Substitution variants of a minibinder against aldolase

Target, aldolase: MHAALAPTRKHGHIKGNNHLQEPRMTTFEDRENAFENKFAHDAEMQFKAEARRNKLLGLWAADLMGKSDAEAADYAKEVIRADFEEAGDEDVYRKVSGDLGDKADEATIRAKMKELMTEAKAQLMSEL

Starting binder: MSKAMREIVEIGEIAGDANIARLEATGREEDRRSAQAIRRVLSRNPAAGSVSELMVLRAELKEIIRSSQ

Backbone model:
Amino acid sequence: MHAALAPTRKHGHIKGNNHLQEPRMTTFEDRENAFENKFAHDAEMQFKAEARRNKLLGLWAADLMGKSDAEAADYAKEVIRADFEEAGDEDVYRKVSGDLGDKADEATIRAKMKELMTEAKAQLMSEL
Amino acid sequence: MSKAMREIVEIGEIAGDANIARLEATGREEDRRSAQAIRRVLSRNPAAGSVSELMVLRAELKEIIRSSQ
């Protein structure tokens, strides 16, 4: 008939006693399982969020450097690329920090990276 | 596939190709094997399974870059 989303449909409606998954228990555990299933897919969403954050960070840094809109778009691509080519987990910070020099300190850049990760996730969620 | 994801695929392919060229230029057999590993990732159709394949490409590029520095 239809593909069972959950084999647990067998918990139907055994009236009388104790073979039935209670709707209350099933609903509560279904919500818990739904959160865990979202976390199972979160690796792909996290990858997309990192790429979006890097784009936004590049645009922010390009503005501080006085770049035109076209130059800013190109710079944002460079920031995304750094996450493919720099060793280690600090690749994007090192690129942006090096390019900005004195225009922003470490605390400012790291705060912006955190802020833009939140914004990137919000943008992706609105695009679902 | 979204426009944003297509742009990321292109960026990853450019990074991969640059590393293949660098590795093959050394003449070392270990580096040639690393370049072939990158080629195998790039030869897949990223649009068809794009996020997972890009995650693999990024991880492989970072590891190869780390070991070659």

All structures and binding outcomes described here were computed predictions, with no measurements behind them.

The first design combined Ile11Gln+Ser52Arg+Arg58Thr. In binder helix 1, Ile11 had rested against target Lys77, Ile80 and Arg81. In helix 3, Ser52 had hydrogen-bonded to target Glu44, while Arg58 had lain against target Phe47 and Phe84 and formed salt bridges with Glu50 and Asp83. The variant was predicted to bind more strongly than the start and became the working design. Gln11 kept the same neighbors and added a hydrogen bond to target Arg81, Arg52 only grazed target Ala40 and Glu44, and Thr58 retained both phenylalanine contacts without the salt bridges. No single substitution could be credited.

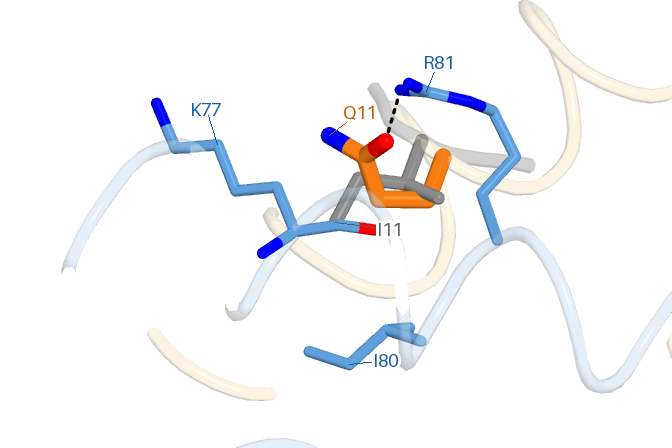
Ile11Gln, with the old side chain in gray, the new one in orange and target Lys77, Ile80 and Arg81 in blue. Each close-up shows one of several predicted models, with close polar atoms joined by dashes; only those that persist from model to model count as bonds in the text.

Arg52His+Met55Ile changed the peripheral binder Arg52 and the nearby Met55, which had contacted target Ala43, Glu44 and Phe47. The predicted effect on binding was strongly unfavorable. His52 made no lasting contact, and Ile55 lost target Ala43. The shorter, branched isoleucine may have lacked methionine's reach, although its effect was not isolated.

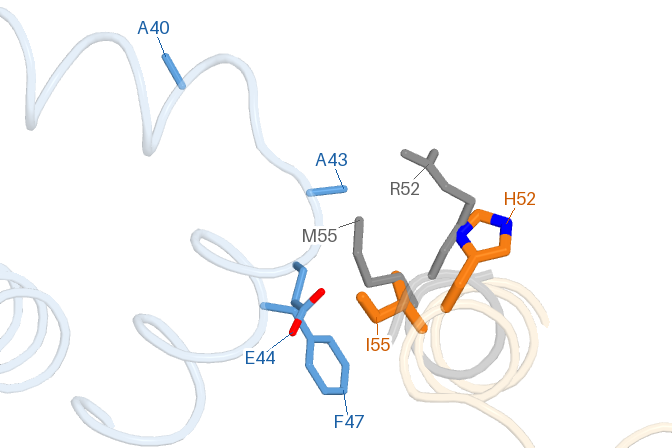
Met55Ile and Arg52His beside target Ala40, Ala43, Glu44 and Phe47.

Ala15Thr+Arg66Pro replaced a helix 1 alanine lying against target Arg81 and Phe84, and a helix 3 arginine that hydrogen-bonded to the target backbone at Asp83 and Glu86. The pair was a large setback for computed binding, and the binder could not be placed reliably. Proline cannot donate those hydrogen bonds and tends to disrupt helices, while threonine may have crowded a close contact.

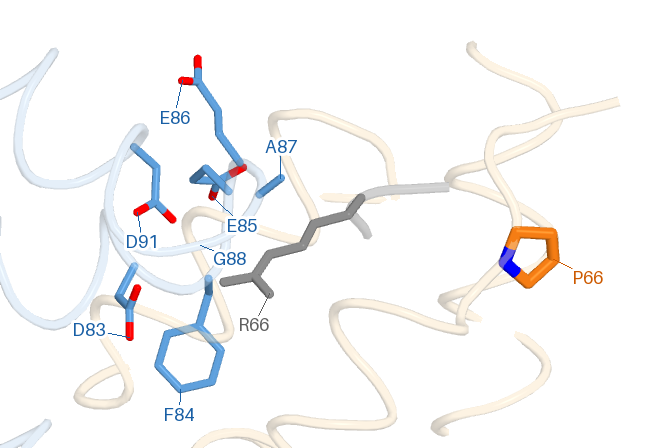
Arg66Pro laid onto the working design's pose, near target Asp83, Glu86 and Ala87.

In Asn19Arg+Thr58Asp+Lys62Arg, the outgoing Asn19 of helix 1 had hydrogen-bonded to target Glu85, Thr58 had touched target Phe47 and Phe84, and Lys62 of helix 3 had formed a salt bridge with target Asp83. The combination greatly weakened the modelled interaction, leaving no dependable pose. Placing a charged aspartate against two aromatic rings was one plausible cause.

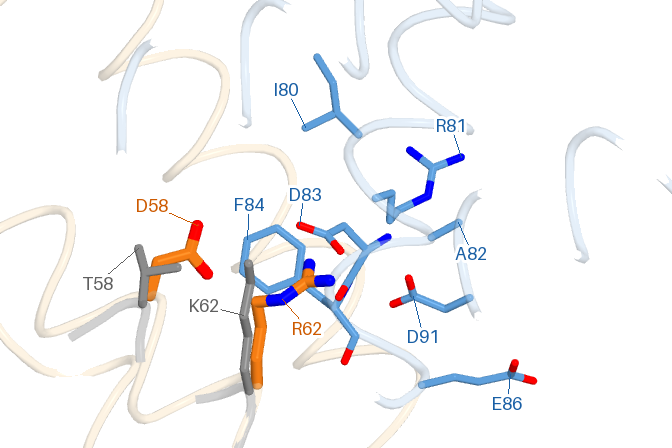
Lys62Arg and Thr58Asp laid onto the working design's pose, near target Asp83 and Phe84.

Glu7Asp+Leu54Tyr altered a helix 1 glutamate that paired with target Lys55 and touched Lys77 and Ile80, and a helix 3 leucine that met target Phe47. This variant was expected to bind far less strongly than the working design. Asp7 had no consistent partner, and Tyr54 only brushed target Phe47. The aspartate may have been too short, or the tyrosine too bulky.

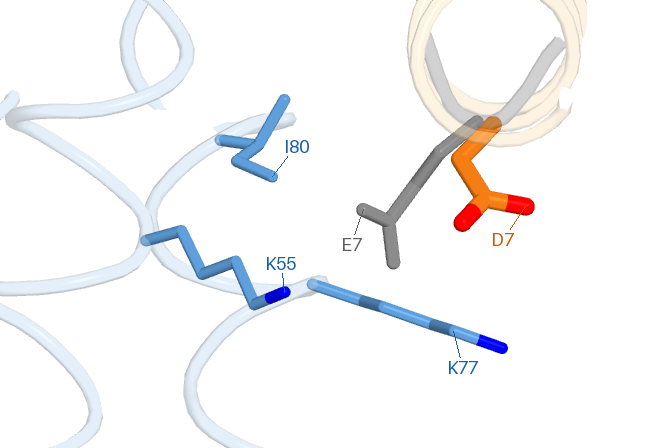
Glu7Asp with target Lys55, Lys77 and Ile80.

Glu7Gln+Leu61Gly changed the same glutamate together with Leu61, which sat in helix 3 against target Phe84. The computed effect was highly unfavorable, and no reliable complex emerged. Glutamine lacks the charge for a salt bridge, and glycine offers neither a hydrophobic side chain nor much helix stability, so either could have contributed.

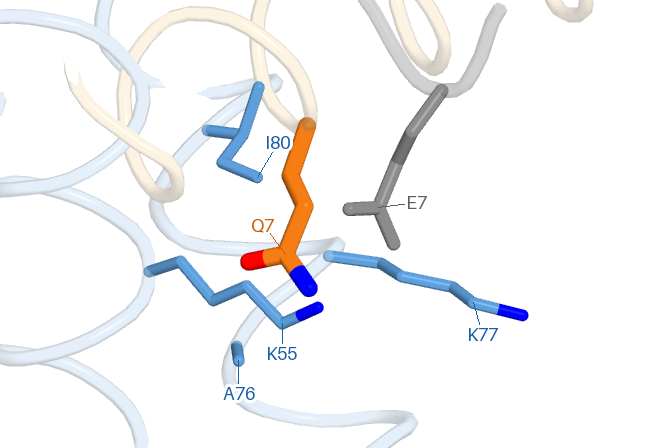
Glu7Gln superimposed on the working design's pose, near target Lys55, Lys77 and Ile80.

Gln11Asn shortened by one methylene the binder side chain that touched target Lys77 and Ile80 and hydrogen-bonded to Arg81. On its own, it was a major setback for predicted binding, and the binder's placement became uncertain. Since the amide group was preserved, reach probably mattered here, though asparagine's lower helix propensity may also have played a part.

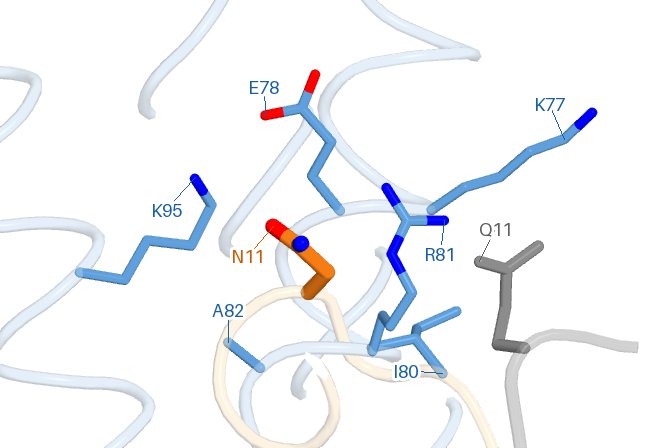
Gln11Asn superimposed on the working design's pose, near target Lys77, Ile80 and Arg81.

Ala15Lys+Arg66Gln exchanged the binder alanine facing target Arg81 and Phe84 and the arginine bonded to the target backbone. The pair sharply weakened the predicted interaction and gave no trustworthy pose. Lysine would bring bulk and positive charge close to target Arg81, and glutamine might not span the distance to the backbone.

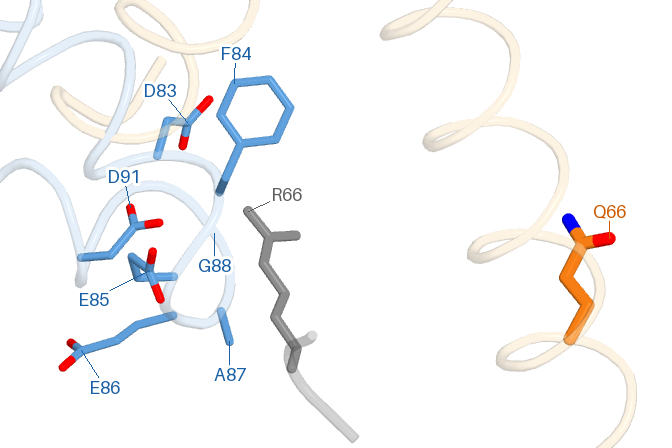
Arg66Gln laid onto the working design's pose, near target Asp83, Glu86 and Ala87.

Met5Asp replaced a helix 1 residue that made only glancing contact with target Lys48. The variant was predicted to bind much less strongly than the working design. Asp5 formed a salt bridge with that lysine, but the pose shifted. The new ion pair apparently did not offset the altered fit or the loss of a helix-favoring, nonpolar residue.

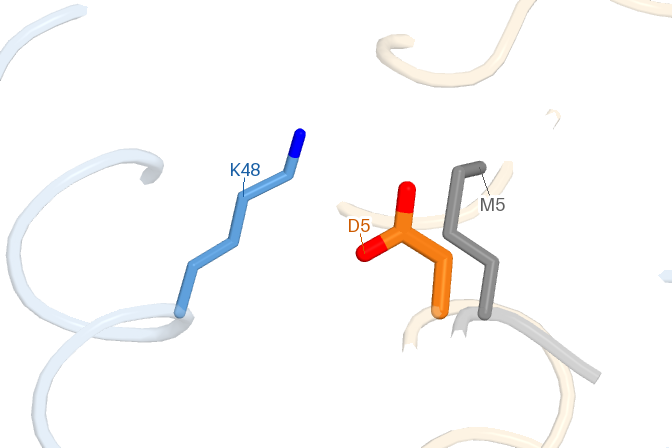
Met5Asp and target Lys48, with the earlier binder laid onto the new pose.

Arg52Leu+Lys62Tyr+Ile65Leu lay entirely in helix 3, where Arg52 had skimmed target Ala40 and Glu44, Lys62 had paired with target Asp83, and Ile65 had leaned on target Glu85. The modelled effect on binding was strongly unfavorable, with no well-defined complex. Removing the lysine's charge was a possible cause, but could not be separated from the other changes.

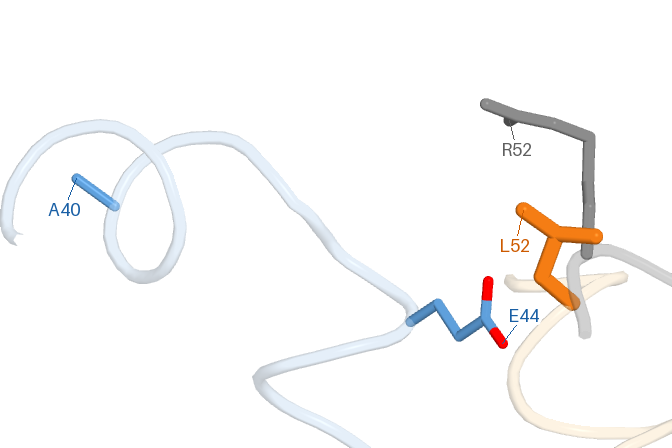
Arg52Leu with target Ala40 and Glu44.

Ile65Phe put an aromatic ring in place of the binder isoleucine next to target Glu85. It was a large setback for computed binding. Phe65 scarcely met that glutamate, binder Arg66 lost target Ala87, and binder Glu7 lost target Ile80. The ring probably fitted this site poorly and disturbed other contacts.

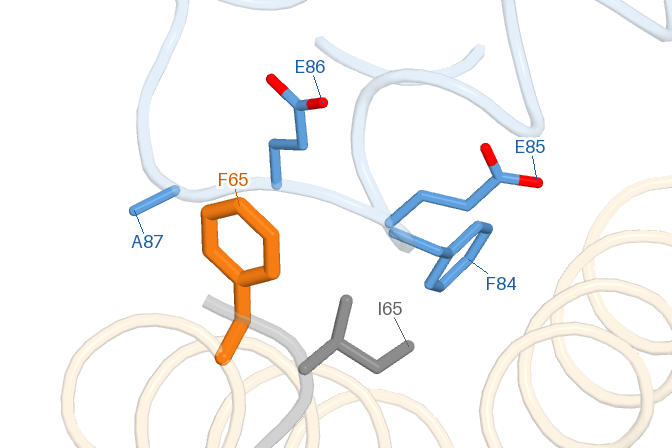
Ile65Phe beside target Phe84, Glu85, Glu86 and Ala87.

Lys62Met+Arg66Leu substituted nonpolar side chains for the binder lysine paired with target Asp83 and the arginine reaching the target loop at Glu86 and Ala87. Together they greatly weakened the predicted interaction, and no pose could be assigned with confidence. Neither new side chain can form salt bridges or donate hydrogen bonds, which likely suited this acidic stretch poorly.

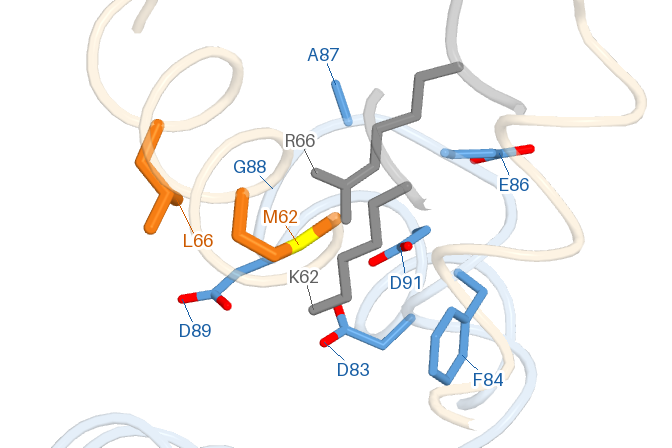
Arg66Leu and Lys62Met laid onto the working design's pose, near target Asp83, Phe84, Glu86 and Ala87.

Gln11Tyr+Gln69Tyr replaced the binder glutamine bonded to target Arg81 and the C-terminal glutamine bonded to the backbone of target Glu85. The variant was predicted to bind more strongly and became the working design. Tyr11 lay against target Ala51, Lys55 and Ile80, and Tyr69 touched and hydrogen-bonded to target Glu85. Binder Lys3 gained a salt bridge to target Glu127 while approaching the like-charged target Arg52, and binder Ala4 met target Lys48. Binder Ile8 and Leu54 lost target Ala51 and Phe47, respectively. The ring at position 11 may have covered nonpolar surface between the target helices, although this design alone could not apportion the gain.

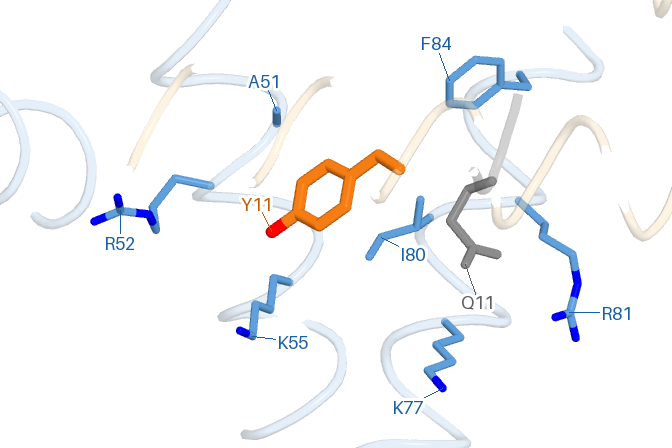
Gln11Tyr among target Ala51, Lys55, Ile80 and Arg81.

Asn45Met changed a helix 2 residue with no persistent target contact. Its predicted effect on binding was favorable, and it was carried into the working design. Met45 likewise stayed clear of the target, while binder Ile14 gained a contact with target Ile80. The local contacts did not explain the result, which may have reflected an indirect effect on the binder's fold.

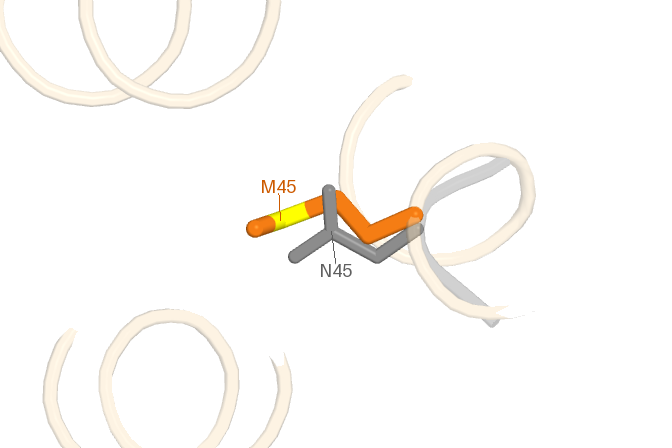
Asn45Met, with no target residue close enough to be drawn.

Arg52Trp replaced the binder arginine that lightly touched target Ala40 and Glu44. The change was roughly neutral for predicted binding and was not retained. Trp52 only grazed target Ala43 and Glu44, and binder Ile14 lost target Ile80. Tolerance of such different side chains suggested that position 52 contributed little directly.

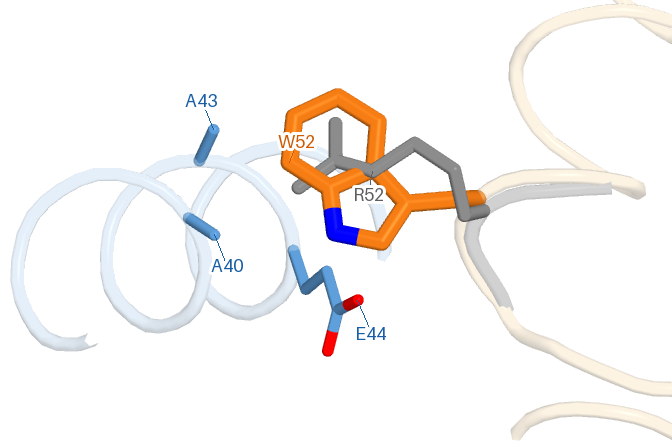
Arg52Trp beside target Ala40, Ala43 and Glu44.

Ile65Arg altered the binder isoleucine that now rested on target Phe84. It greatly weakened the modelled interaction. Arg65 formed a salt bridge with target Glu85 and a hydrogen bond to the backbone of Phe84, but binder Arg66 lost its bonds to the target backbone at Asp83 and Phe84. The new arginine may have competed with its neighbor while also giving up a compact nonpolar contact.

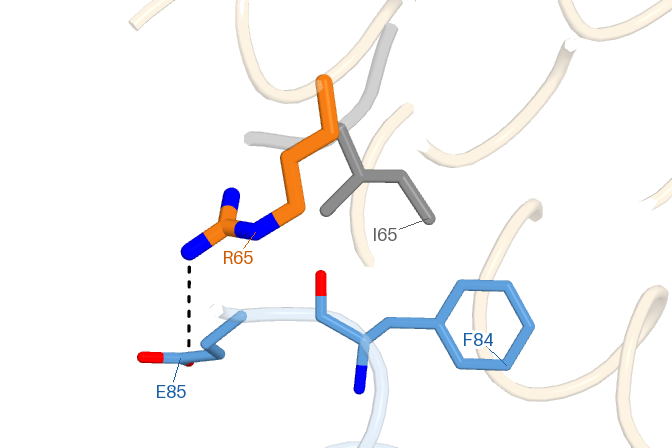
Ile65Arg with target Phe84 and Glu85.

Tyr69Gln restored the binder's original terminal residue in place of the tyrosine hydrogen-bonded to target Glu85. The variant was expected to bind about as strongly as the working design, which was kept. Gln69 made only marginal contact with that glutamate. The terminal tyrosine therefore seemed dispensable, pointing to Tyr11 as the main source of the gain from Gln11Tyr+Gln69Tyr.

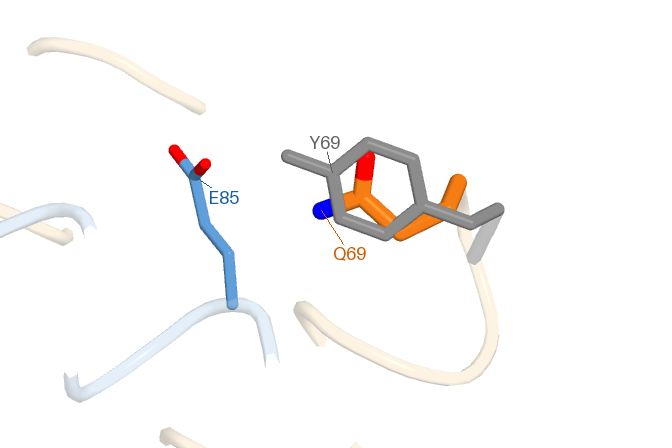
Tyr69Gln with target Glu85.

The best design overall carried Ile11Tyr+Asn45Met+Ser52Arg+Arg58Thr+Gln69Tyr relative to the start. It was predicted to bind far better than the start, with a confidently modelled interface.

Final binder: MSKAMREIVEYGEIAGDANIARLEATGREEDRRSAQAIRRVLSRMPAAGSVRELMVLTAELKEIIRSSY

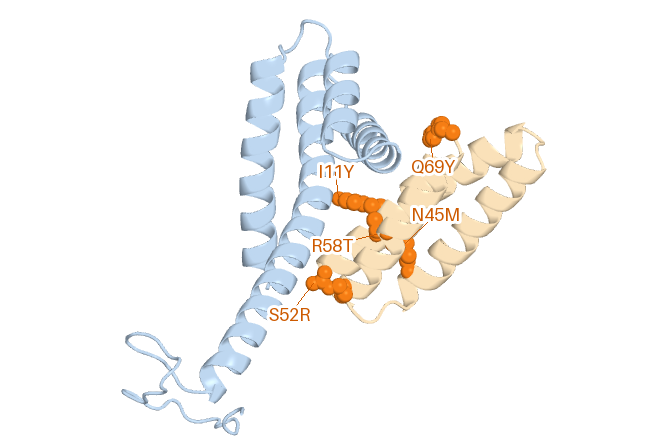
The final complex, with the target in pale blue, the binder in pale orange and the side chains that differ from the start as orange spheres.

Taken together, the predictions favored a binder that covered target Phe47, Ile80 and Phe84 with uncharged side chains from helices 1 and 3. Binder Ile8, Val51, Met55 and Thr58 met target Phe47, while binder Ala15, Thr58, Leu61 and Ile65 surrounded target Phe84. Binder Tyr11 and Ile14 covered target Ile80. The clearest preferences were for a long or aromatic side chain at position 11, a compact isoleucine at 65 and, away from the interface, methionine at 45. Combined substitutions also suggested keeping a small residue at 15, glutamate at 7 facing basic target residues, lysine at 62 for target Asp83, and arginine at 66 for the adjoining target backbone. Binder positions 52 and 69 allowed some variation.

The predictions disfavored asparagine at binder position 11, phenylalanine or arginine at 65, and aspartate at 5. With less certainty, they argued against a negative charge at 58, proline or glycine in helix 3, and loss of the positive charges at 62 and 66. A new salt bridge did not improve predicted binding when it came with a shifted pose or the loss of a neighbor's hydrogen bonds to the target backbone.